# Reading a Nanobody Interface on a Bacterial 5-Hydroxyisourate Hydrolase

## The target and its site

The target is 5-hydroxyisourate hydrolase from bacteria, an enzyme of urate breakdown. The binder is a nanobody, a single antibody domain that makes contact mostly through three loops, CDR1, CDR2 and CDR3. Both chains are numbered sequentially as shown.

Target sequence: MRNPILILLILFSTFIQAQEKYQLSSHILDISQGKPAPNVKIALSKQDKNQNWVLIDEKYTDNNGRIKDFLKEESNKNNNGVYKLTFYITPYFEKLKQKTFYPFIEVVFEIKDNQHYHIPITLSPYGYSTYRGN

Starting nanobody: QVQLVESGGGLVQAGGSLRLSCAASGSSVSDAEMGWYRQAPGKQRELVATIFLDGGTIYADSVKGRFTISRDNAKNTVYLQMNSLKPEDTAVYYCRHLDVLSEDPKFYWGQGTQVTVSS

Predicted structure:
């Protein structure tokens, strides 16, 4: 009786982690406090062909006042279109015991290429500004 | 790094005027959202005025119509013109630079300049 030589193949499974890329980020900077604004809800909507808004995502700002992961990039399509960010800032100011006349803030913008878009706001109870950032 | 130097503070009688200056280095005031804040003794620092990248401005209610923020890009300087001053305007005034275009913006502060309004 002959035993065959068993060749043990050690398969090194390499975990290729799919790198998710996101085309849109946002940031809230509270200029009344001179600090980022954490834990603020931001909603993302896309305009359809009838010019109605369709909600596609809702997230909360992190401890640095950011959302980095709007609009996942996919290799077989683009995200071109007209979008709206809605910043639900009233609960934030209520926790600070500050009055604001803004029930929320909306920023409408267009994506028309594959570049990254960063849409921050600087925020006070009296006014805000928005820019296309980096 | 960004450095901000305020000047133009001092003692003034009520109803008087002062013009504060904030000279910036290490960054352009045209690329930043610039602001003035003040802090009275025993109080928190409060926003007085902001000038945005597009030149738009906001003011605290307590200073509207009396104070004007402006920017001179050639001198890399921001100003606060303060008119009709009141004793309640007595505070240390701070200039602030905010790089709103960065993914990691920082608030940069000057050393402050004292404004004292006597009755």
């Amino acid at each position: 009786m002959r035993n065959p030589i068993l060749i043990l193949l050690i398969l090194f499974s390499t975990f290729i982690q799919a790198q998710e890329k996101y085309q849109l980020s946002s940031h809230i900077l509270d200029i009344s406090q001179g600090k980022p604004a954490p834990n603020v809800k931001i909603a993302l909507s896309k305009q359809d062909k009838n010019q109605n808004w369709v909600l596609i995502d809702e997230k909360y700002t992190d401890n640095n006042g950011r959302i980095k992961d709007f609009l996942k990039e996919e290799s077989n399509k683009n995200n071109n279109g007209v979008y709206k960010l809605t910043f639900y800032i009233t609960p934030y100011f209520e926790k600070l015991k500050q009055k604001t006349f803004y029930p929320f803030i909306e920023v409408v913008f267009e994506i028309k290429d594959n570049q990254h878009y960063h849409i921050p706001i600087t925020l006070s109870p009296y006014g805000y500004s928005t820019y296309r950032g980096n | 790094q960004v450095q901000l130097v305020e000047s133009g503070g001092g003692l003034v009688q009520a109803g008087g005027s002062l013009r504060l200056s904030c000279a910036a280095s290490g960054s352009s005031v045209s690329d930043a959202e610039m602001g003035w804040y003040r802090q009275a003794p025993g109080k928190q620092r409060e926003l007085v005025a902001t000038i945005f990248l597009d030149g738009g401005t906001i003011y605290a209610d307590s200073v509207k119509g009396r104070f004007t923020i402006s920017r001179d890009n050639a001198k890399n300087t921001v100003y606060l013109q303060m008119n009709s001053l009141k004793p309640e305007d007595t505070a240390v005034y701070y200039c602030r630079h905010l790089d709103v275009l960065s993914e990691d913006p920082k608030f940069y502060w000057g050393q402050g300049t004292q404004v004292t309004v006597s009755s």

All the structures and binding outcomes below are computed; none has been measured in a laboratory.

The site combines strand residues, such as His27, Leu29, Arg66, His118 and Thr122, with loop residues, such as Ile31, Tyr126, Tyr131 and Asn134. It therefore offers greasy surface, polar groups and a positive charge close together. In the starting model, the binder's CDR3 covers Leu29, Gly34 and Arg66, its CDR2 lies over Ile31, Ser129 and Tyr131, and Glu33 in CDR1 reaches Thr122 and Tyr131.

Each step below makes one or more swaps in the template, meaning the best design so far. A swap is carried forward only if the result ranks better.

## CDR2 and CDR3 over Leu29, Ser129 and Arg66

What happens when Asp31 to Gly in CDR1 is combined with Leu98 to Ile in CDR3?

The pair ranks level with the template, which stays as it is. Residue 31 has no steady target contact before or after. At 98, both side chains rest against the target's Leu29, probably because Ile is as greasy as Leu and similar in size.

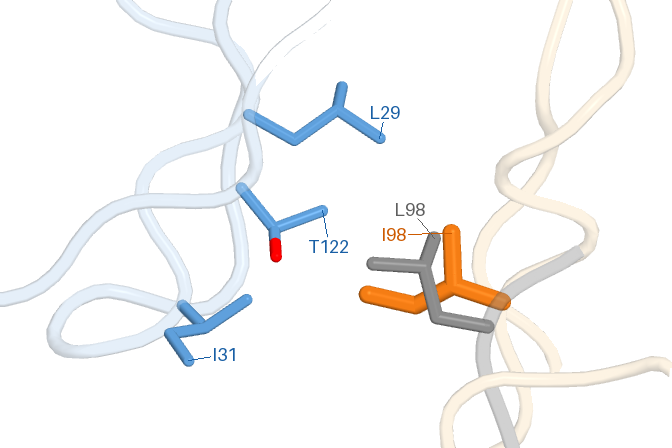
Leu98 to Ile in close-up, with the old side chain gray, the new one orange and the target's Leu29, Ile31 and Thr122 blue. Here and below, any dashes link polar atoms that lie close in one sampled model; some don't hold up in repeat predictions, and the text doesn't count them.

How does the template respond to Phe52 to Trp, in CDR2?

This swap ranks worse and is not kept. Trp52 still lies against the target's Tyr128 and Ser129, as Phe52 does, and the binder's Glu33 even gains a hydrogen bond to Ser129. Nearby, however, Ile58 loses its contact with Gly127. The larger Trp may crowd this part of CDR2.

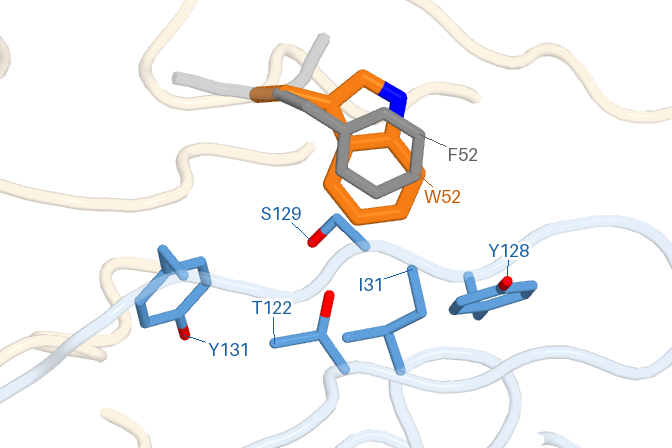
Phe52 to Trp, shown with the target's Ile31, Thr122, Tyr128, Ser129 and Tyr131.

What do Leu53 to Ile in CDR2 and Pro105 to Asp in CDR3 do together?

The calculation sees no real change, so the template stands. Ile53 keeps its packing against the target's Tyr131 but loses a backbone hydrogen bond to it. Asp105 keeps Pro105's contacts with His27 and Leu29, adds hydrogen bonds to His27 and His118, and forms a salt bridge with Arg66. Meanwhile the neighboring Asp104 gives up its own salt bridge with Arg66, so the charge pairing seems to be moved rather than added.

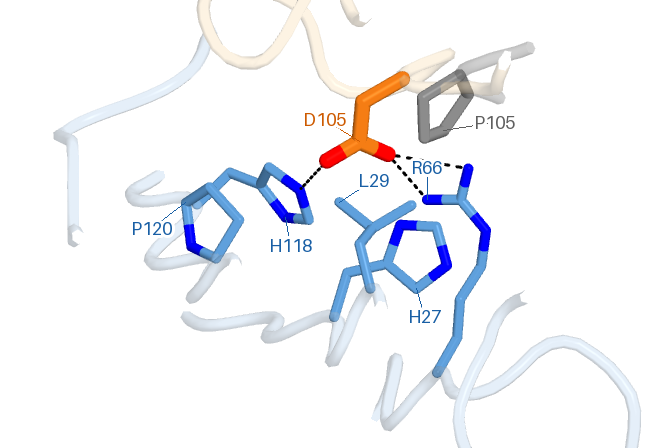
Pro105 to Asp, shown with the target's His27, Leu29, Arg66, His118 and Pro120.

Does the negative charge at 104 matter, if Asp104 in CDR3 becomes Asn?

Asp104 to Asn leaves predicted affinity about where it was, and the template is unchanged. Asp104 forms a salt bridge with the target's Arg66; Asn104, which is neutral, makes a hydrogen bond to it instead. That polar contact may be enough here.

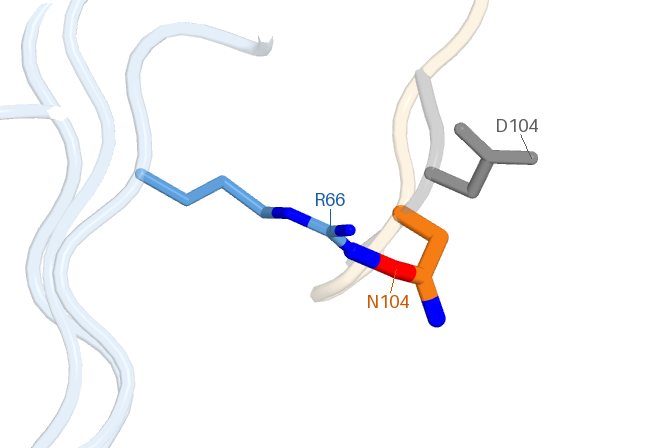
Asp104 to Asn, shown with the target's Arg66.

## CDR1 and CDR2 beside Ile31 and Tyr131

What does Thr50 to Asn, in CDR2, do to the template?

It is predicted to bind more tightly, and Asn50 joins the template. Both side chains sit against the target's Ile31, so the direct contact does not explain the gain. Around it, Glu33 now also packs against Tyr131 and Phe52 against Ile31, while Glu103 loses its contact with His118. These shifts accompany the improvement but do not prove its cause.

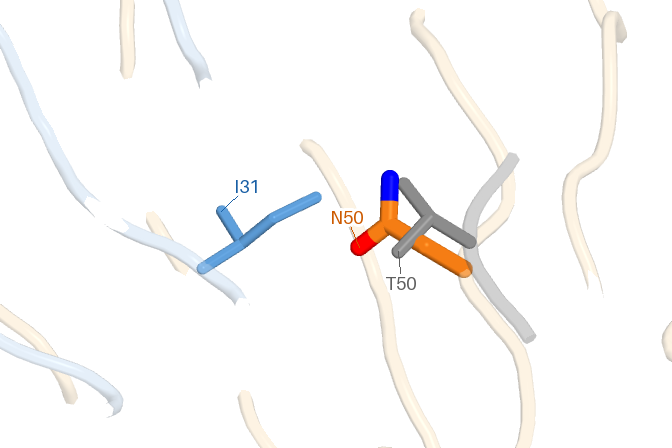
Thr50 to Asn, shown with the target's Ile31.

Can CDR1 and CDR2 take shorter and reshaped side chains, with Glu33 to Asp and Leu53 to Ile together?

The calculation disfavors the pair, and the template keeps Glu33 and Leu53. Asp33 still forms hydrogen bonds to the target's Thr122 and Tyr131 but loses Glu33's packing against both. Ile53 stays against Tyr131 without the backbone hydrogen bond found at Leu53. Asp has the same charge as Glu but is shorter, which may account for the lost packing; the two swaps cannot be judged separately.

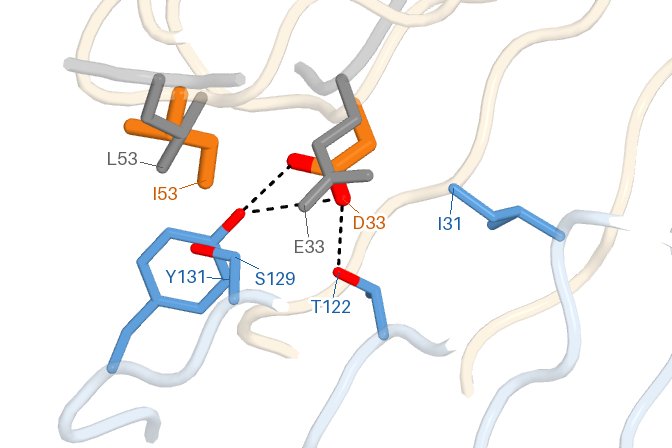
Glu33 to Asp and Leu53 to Ile, shown with the target's Ile31, Thr122, Ser129 and Tyr131.

## CDR3 along Arg66, Leu29 and His27

What if Asp104 becomes Gln, which is neutral and longer?

Asp104 to Gln ranks about the same, so Asp104 stays in the template. The salt bridge with the target's Arg66 disappears, leaving only marginal contact with His27 and Arg66, and Leu101 loses a backbone hydrogen bond to Asn134. As with Asn104, the result suggests that a charge at this position is not essential.

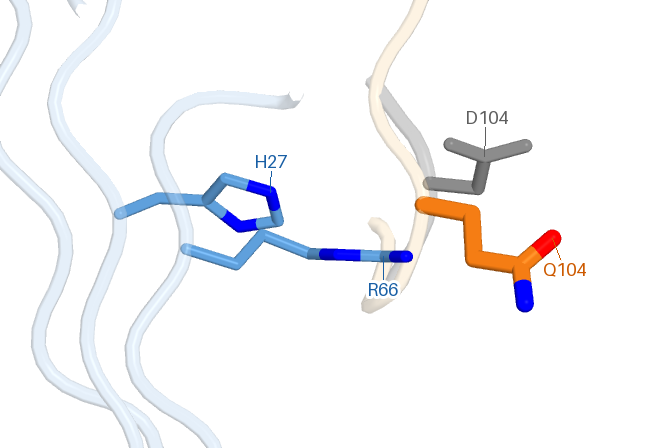
Asp104 to Gln, shown with the target's His27 and Arg66.

What remains if Leu98 to Gly strips the side chain from this CDR3 position?

Predicted affinity falls, and Leu98 is retained. Leu98 lies against the target's Leu29, while Gly98 has no steady contact. The backbones of Val100 and Ser102 gain hydrogen bonds to His27, and that of Ser102 another to His118, but Leu101 and Glu103 lose backbone hydrogen bonds to Asn134 and Arg66. The missing greasy side chain is a likely reason for the decline.

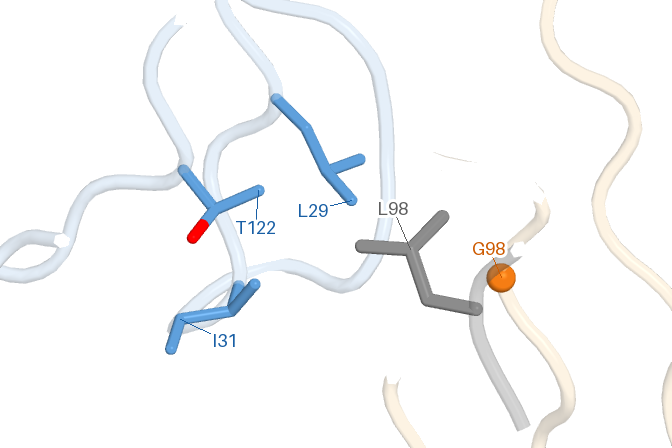
Leu98 to Gly, shown with the target's Leu29, Ile31 and Thr122.

How does the template fare with Asn50 to Val in CDR2 and Pro105 to Gly in CDR3?

The two together make no clear difference, so neither is adopted. Val50 has only slight contact with the target's Ile31, where Asn50 packs more firmly. Gly105 loses Pro105's contacts with His27 and Leu29 but gains a backbone hydrogen bond to Arg66. Losses and gains may offset each other, though the pair cannot show what either swap does alone.

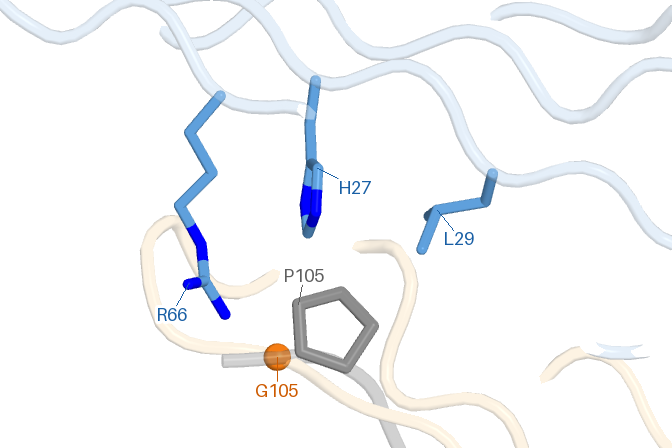
Pro105 to Gly, shown with the target's His27, Leu29 and Arg66.

Is there room in CDR3 for two aromatic rings, with Leu98 to Phe and Pro105 to Tyr?

This combination is predicted to bind more weakly, and the template remains. Phe98 reaches His27, Leu29 and Thr122 on the target, more than Leu98 does. Tyr105 touches His27 and Arg66 but no longer Leu29. Elsewhere, Leu101 loses its backbone hydrogen bond to Asn134. Added bulk may be a problem, but the contacts do not say which ring is responsible.

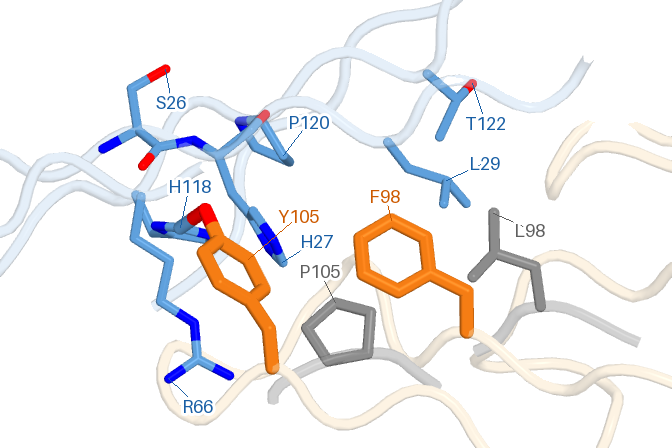
Leu98 to Phe and Pro105 to Tyr, shown with the target's Ser26, His27, Leu29, Arg66, His118, Pro120 and Thr122.

## CDR3 from Tyr131 to His118, with CDR2 at Tyr126

What does a long, positively charged side chain do in CDR3, with Val100 to Lys?

It ranks on a par with the template, which keeps Val100. Lys100 holds Val100's packing against the target's Thr122 and Tyr131 and adds hydrogen bonds to Thr122 and Ser129, plus a backbone one to Tyr131. In exchange, Glu33 loses its hydrogen bond and packing at Tyr131, and Leu53 its packing there. The new polar contacts may simply pay for the old ones.

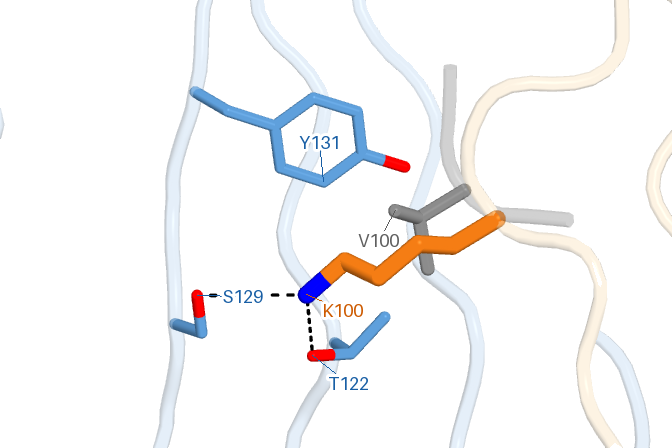
Val100 to Lys, shown with the target's Thr122, Ser129 and Tyr131.

What is the combined effect of Ile58 to Trp in CDR2 with Glu103 to Gln and Pro105 to Asn in CDR3?

The trio ranks better, and all three swaps enter the template. Asn105 keeps Pro105's packing against the target's His27 and Leu29 and adds hydrogen bonds to His27 and His118. Gln103 retains the backbone hydrogen bond to Arg66 and moves its packing from Asn134 to His118. Trp58, by contrast, has only a faint contact with Tyr126, where Ile58 packs properly. Asn105's added polar contacts may help, but this step cannot divide the credit.

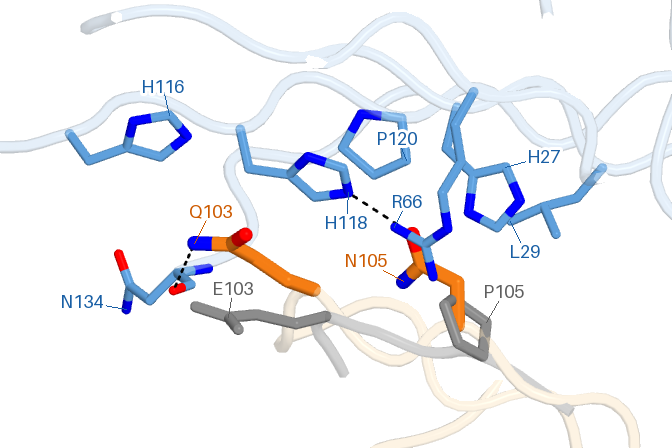
Glu103 to Gln and Pro105 to Asn, shown with the target's His27, Leu29, Arg66, His116, His118, Pro120 and Asn134.

## CDR2 facing Tyr126 and Ser129

Does the template need an aromatic ring at 52, or will Phe52 to Ser do?

The swap is neutral in the calculation, so Phe52 stays for now. Phe52 packs against the target's Ser129; the much smaller Ser52 has only light contact with Ser129 and Tyr131. The ring's contact seems to contribute little here.

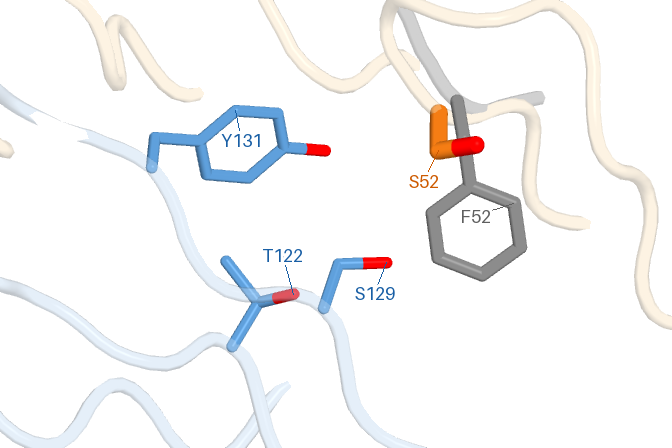
Phe52 to Ser, shown with the target's Thr122, Ser129 and Tyr131.

What if that same Phe52 to Ser comes with Trp58 to Ile?

Together they are predicted to boost binding, and both are carried forward. Ser52 again makes light contact with Ser129 and Tyr131. Ile58 packs against the target's Tyr126 and Gly127, where Trp58 hardly reaches Tyr126, and Leu53 regains a backbone hydrogen bond to Tyr131. Since Ser52 alone is neutral on this same template, the gain appears to depend on Ile58, perhaps because its smaller side chain fits better. Ile58 beside Phe52 is not tested on this template.

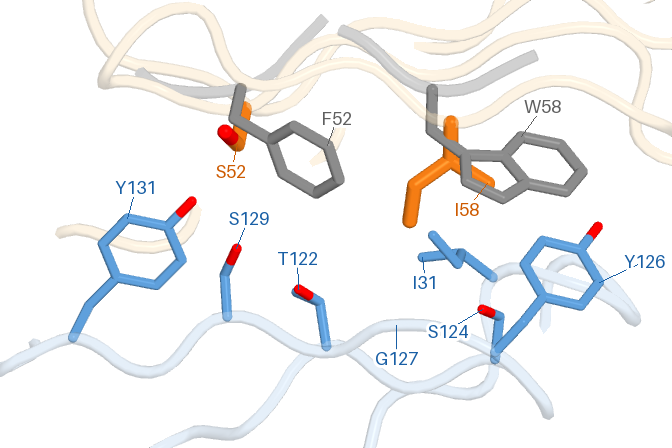
Phe52 to Ser and Trp58 to Ile, shown with the target's Ile31, Thr122, Ser124, Tyr126, Gly127, Ser129 and Tyr131.

## CDR2 and CDR3 from Tyr131 to Gly34

How does the template take Leu53 to Ile and Tyr59 to Leu in CDR2 along with Leu98 to Glu in CDR3?

The trio ranks far worse and is dropped. The model finds no reliable placement for this variant on the target, so there are no new contacts to compare. In the template, Leu53 meets Tyr131, Tyr59 lightly touches Tyr126, and Leu98 lies against Leu29. A charged Glu is a poor match for greasy Leu29 and may contribute, but the blame cannot be assigned.

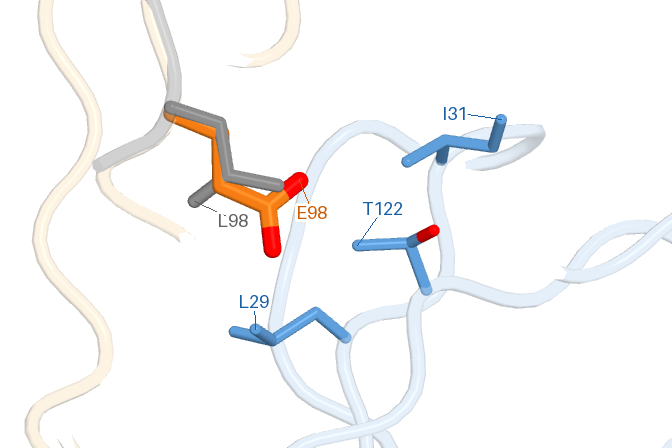
Leu98 to Glu, laid onto the earlier design's pose, with the target's Leu29, Ile31 and Thr122.

And what follows from Leu53 to Ile in CDR2 together with Phe107 to Leu in CDR3?

Predicted affinity falls sharply, and the template keeps both original residues. Phe107 covers the target's Leu29, Gly34, Lys35 and Pro36; Leu107 only skims Gly34 and Lys35. Ile53 still packs against Tyr131 but lacks Leu53's backbone hydrogen bond. The loss of the large aromatic ring is a plausible main cause, although Phe107 to Leu is not tested alone.

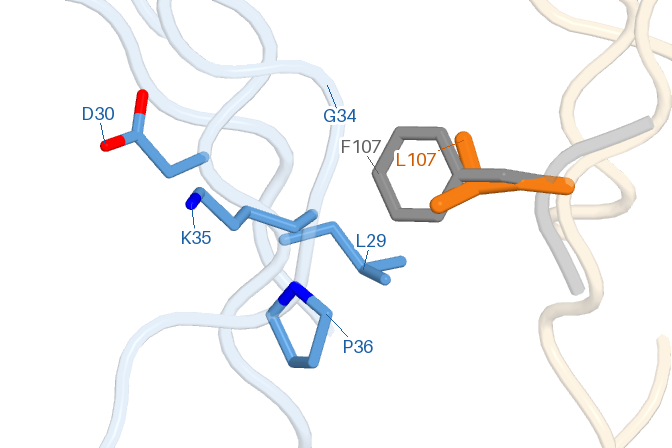
Phe107 to Leu, shown with the target's Leu29, Asp30, Gly34, Lys35 and Pro36.

The best design is therefore the template after Phe52 to Ser and Trp58 to Ile. It differs from the start by Asn50, Ser52, Gln103 and Asn105, and it ranks far better than the start.

Best design: QVQLVESGGGLVQAGGSLRLSCAASGSSVSDAEMGWYRQAPGKQRELVANISLDGGTIYADSVKGRFTISRDNAKNTVYLQMNSLKPEDTAVYYCRHLDVLSQDNKFYWGQGTQVTVSS

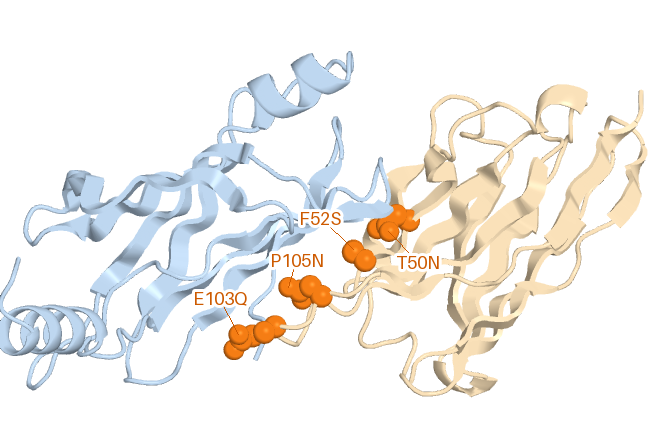
The whole final complex, with the target pale blue, the binder pale orange and the side chains that differ from the start as orange spheres.

## What this target wants from a binder

The predictions favor a greasy core in CDR3. Position 107 wants a large aromatic: Phe spans Leu29 to Pro36, and the pair containing Leu107 falls far behind. Position 98 wants a mid-sized greasy side chain against Leu29. Leu serves well and Ile looks equivalent, while Gly is worse; Phe and Glu appear only in combinations that lose.

Around that core, polar side chains suit the edges. Asn105 can meet His27 and His118 while still covering Leu29, and it arrives with Gln103 in a step that ranks better, though their shares are unknown. At 104, facing Arg66, Asp, Asn and Gln all rank alike, so a salt bridge there looks optional. Val100 can become Lys without clear gain or loss.

In CDR1, Glu33 is the safer choice for reaching Thr122 and Tyr131, since the pair with Asp33 ranks worse. In CDR2, Asn50 is favored over Thr beside Ile31, for reasons the contacts leave open. Leu53 is worth keeping at Tyr131: Ile is level in one pairing and part of losing sets in others, never alone. Position 52 accepts Phe or Ser but not Trp, and Ile58 looks preferable to Trp near Tyr126 once Ser52 is present.

What to avoid, on these predictions, is emptying the Leu29 contact, shrinking the ring at 107, or adding bulk at 52. Charge at 98 and paired aromatics at 98 and 105 also look risky, though those swaps are not tested singly.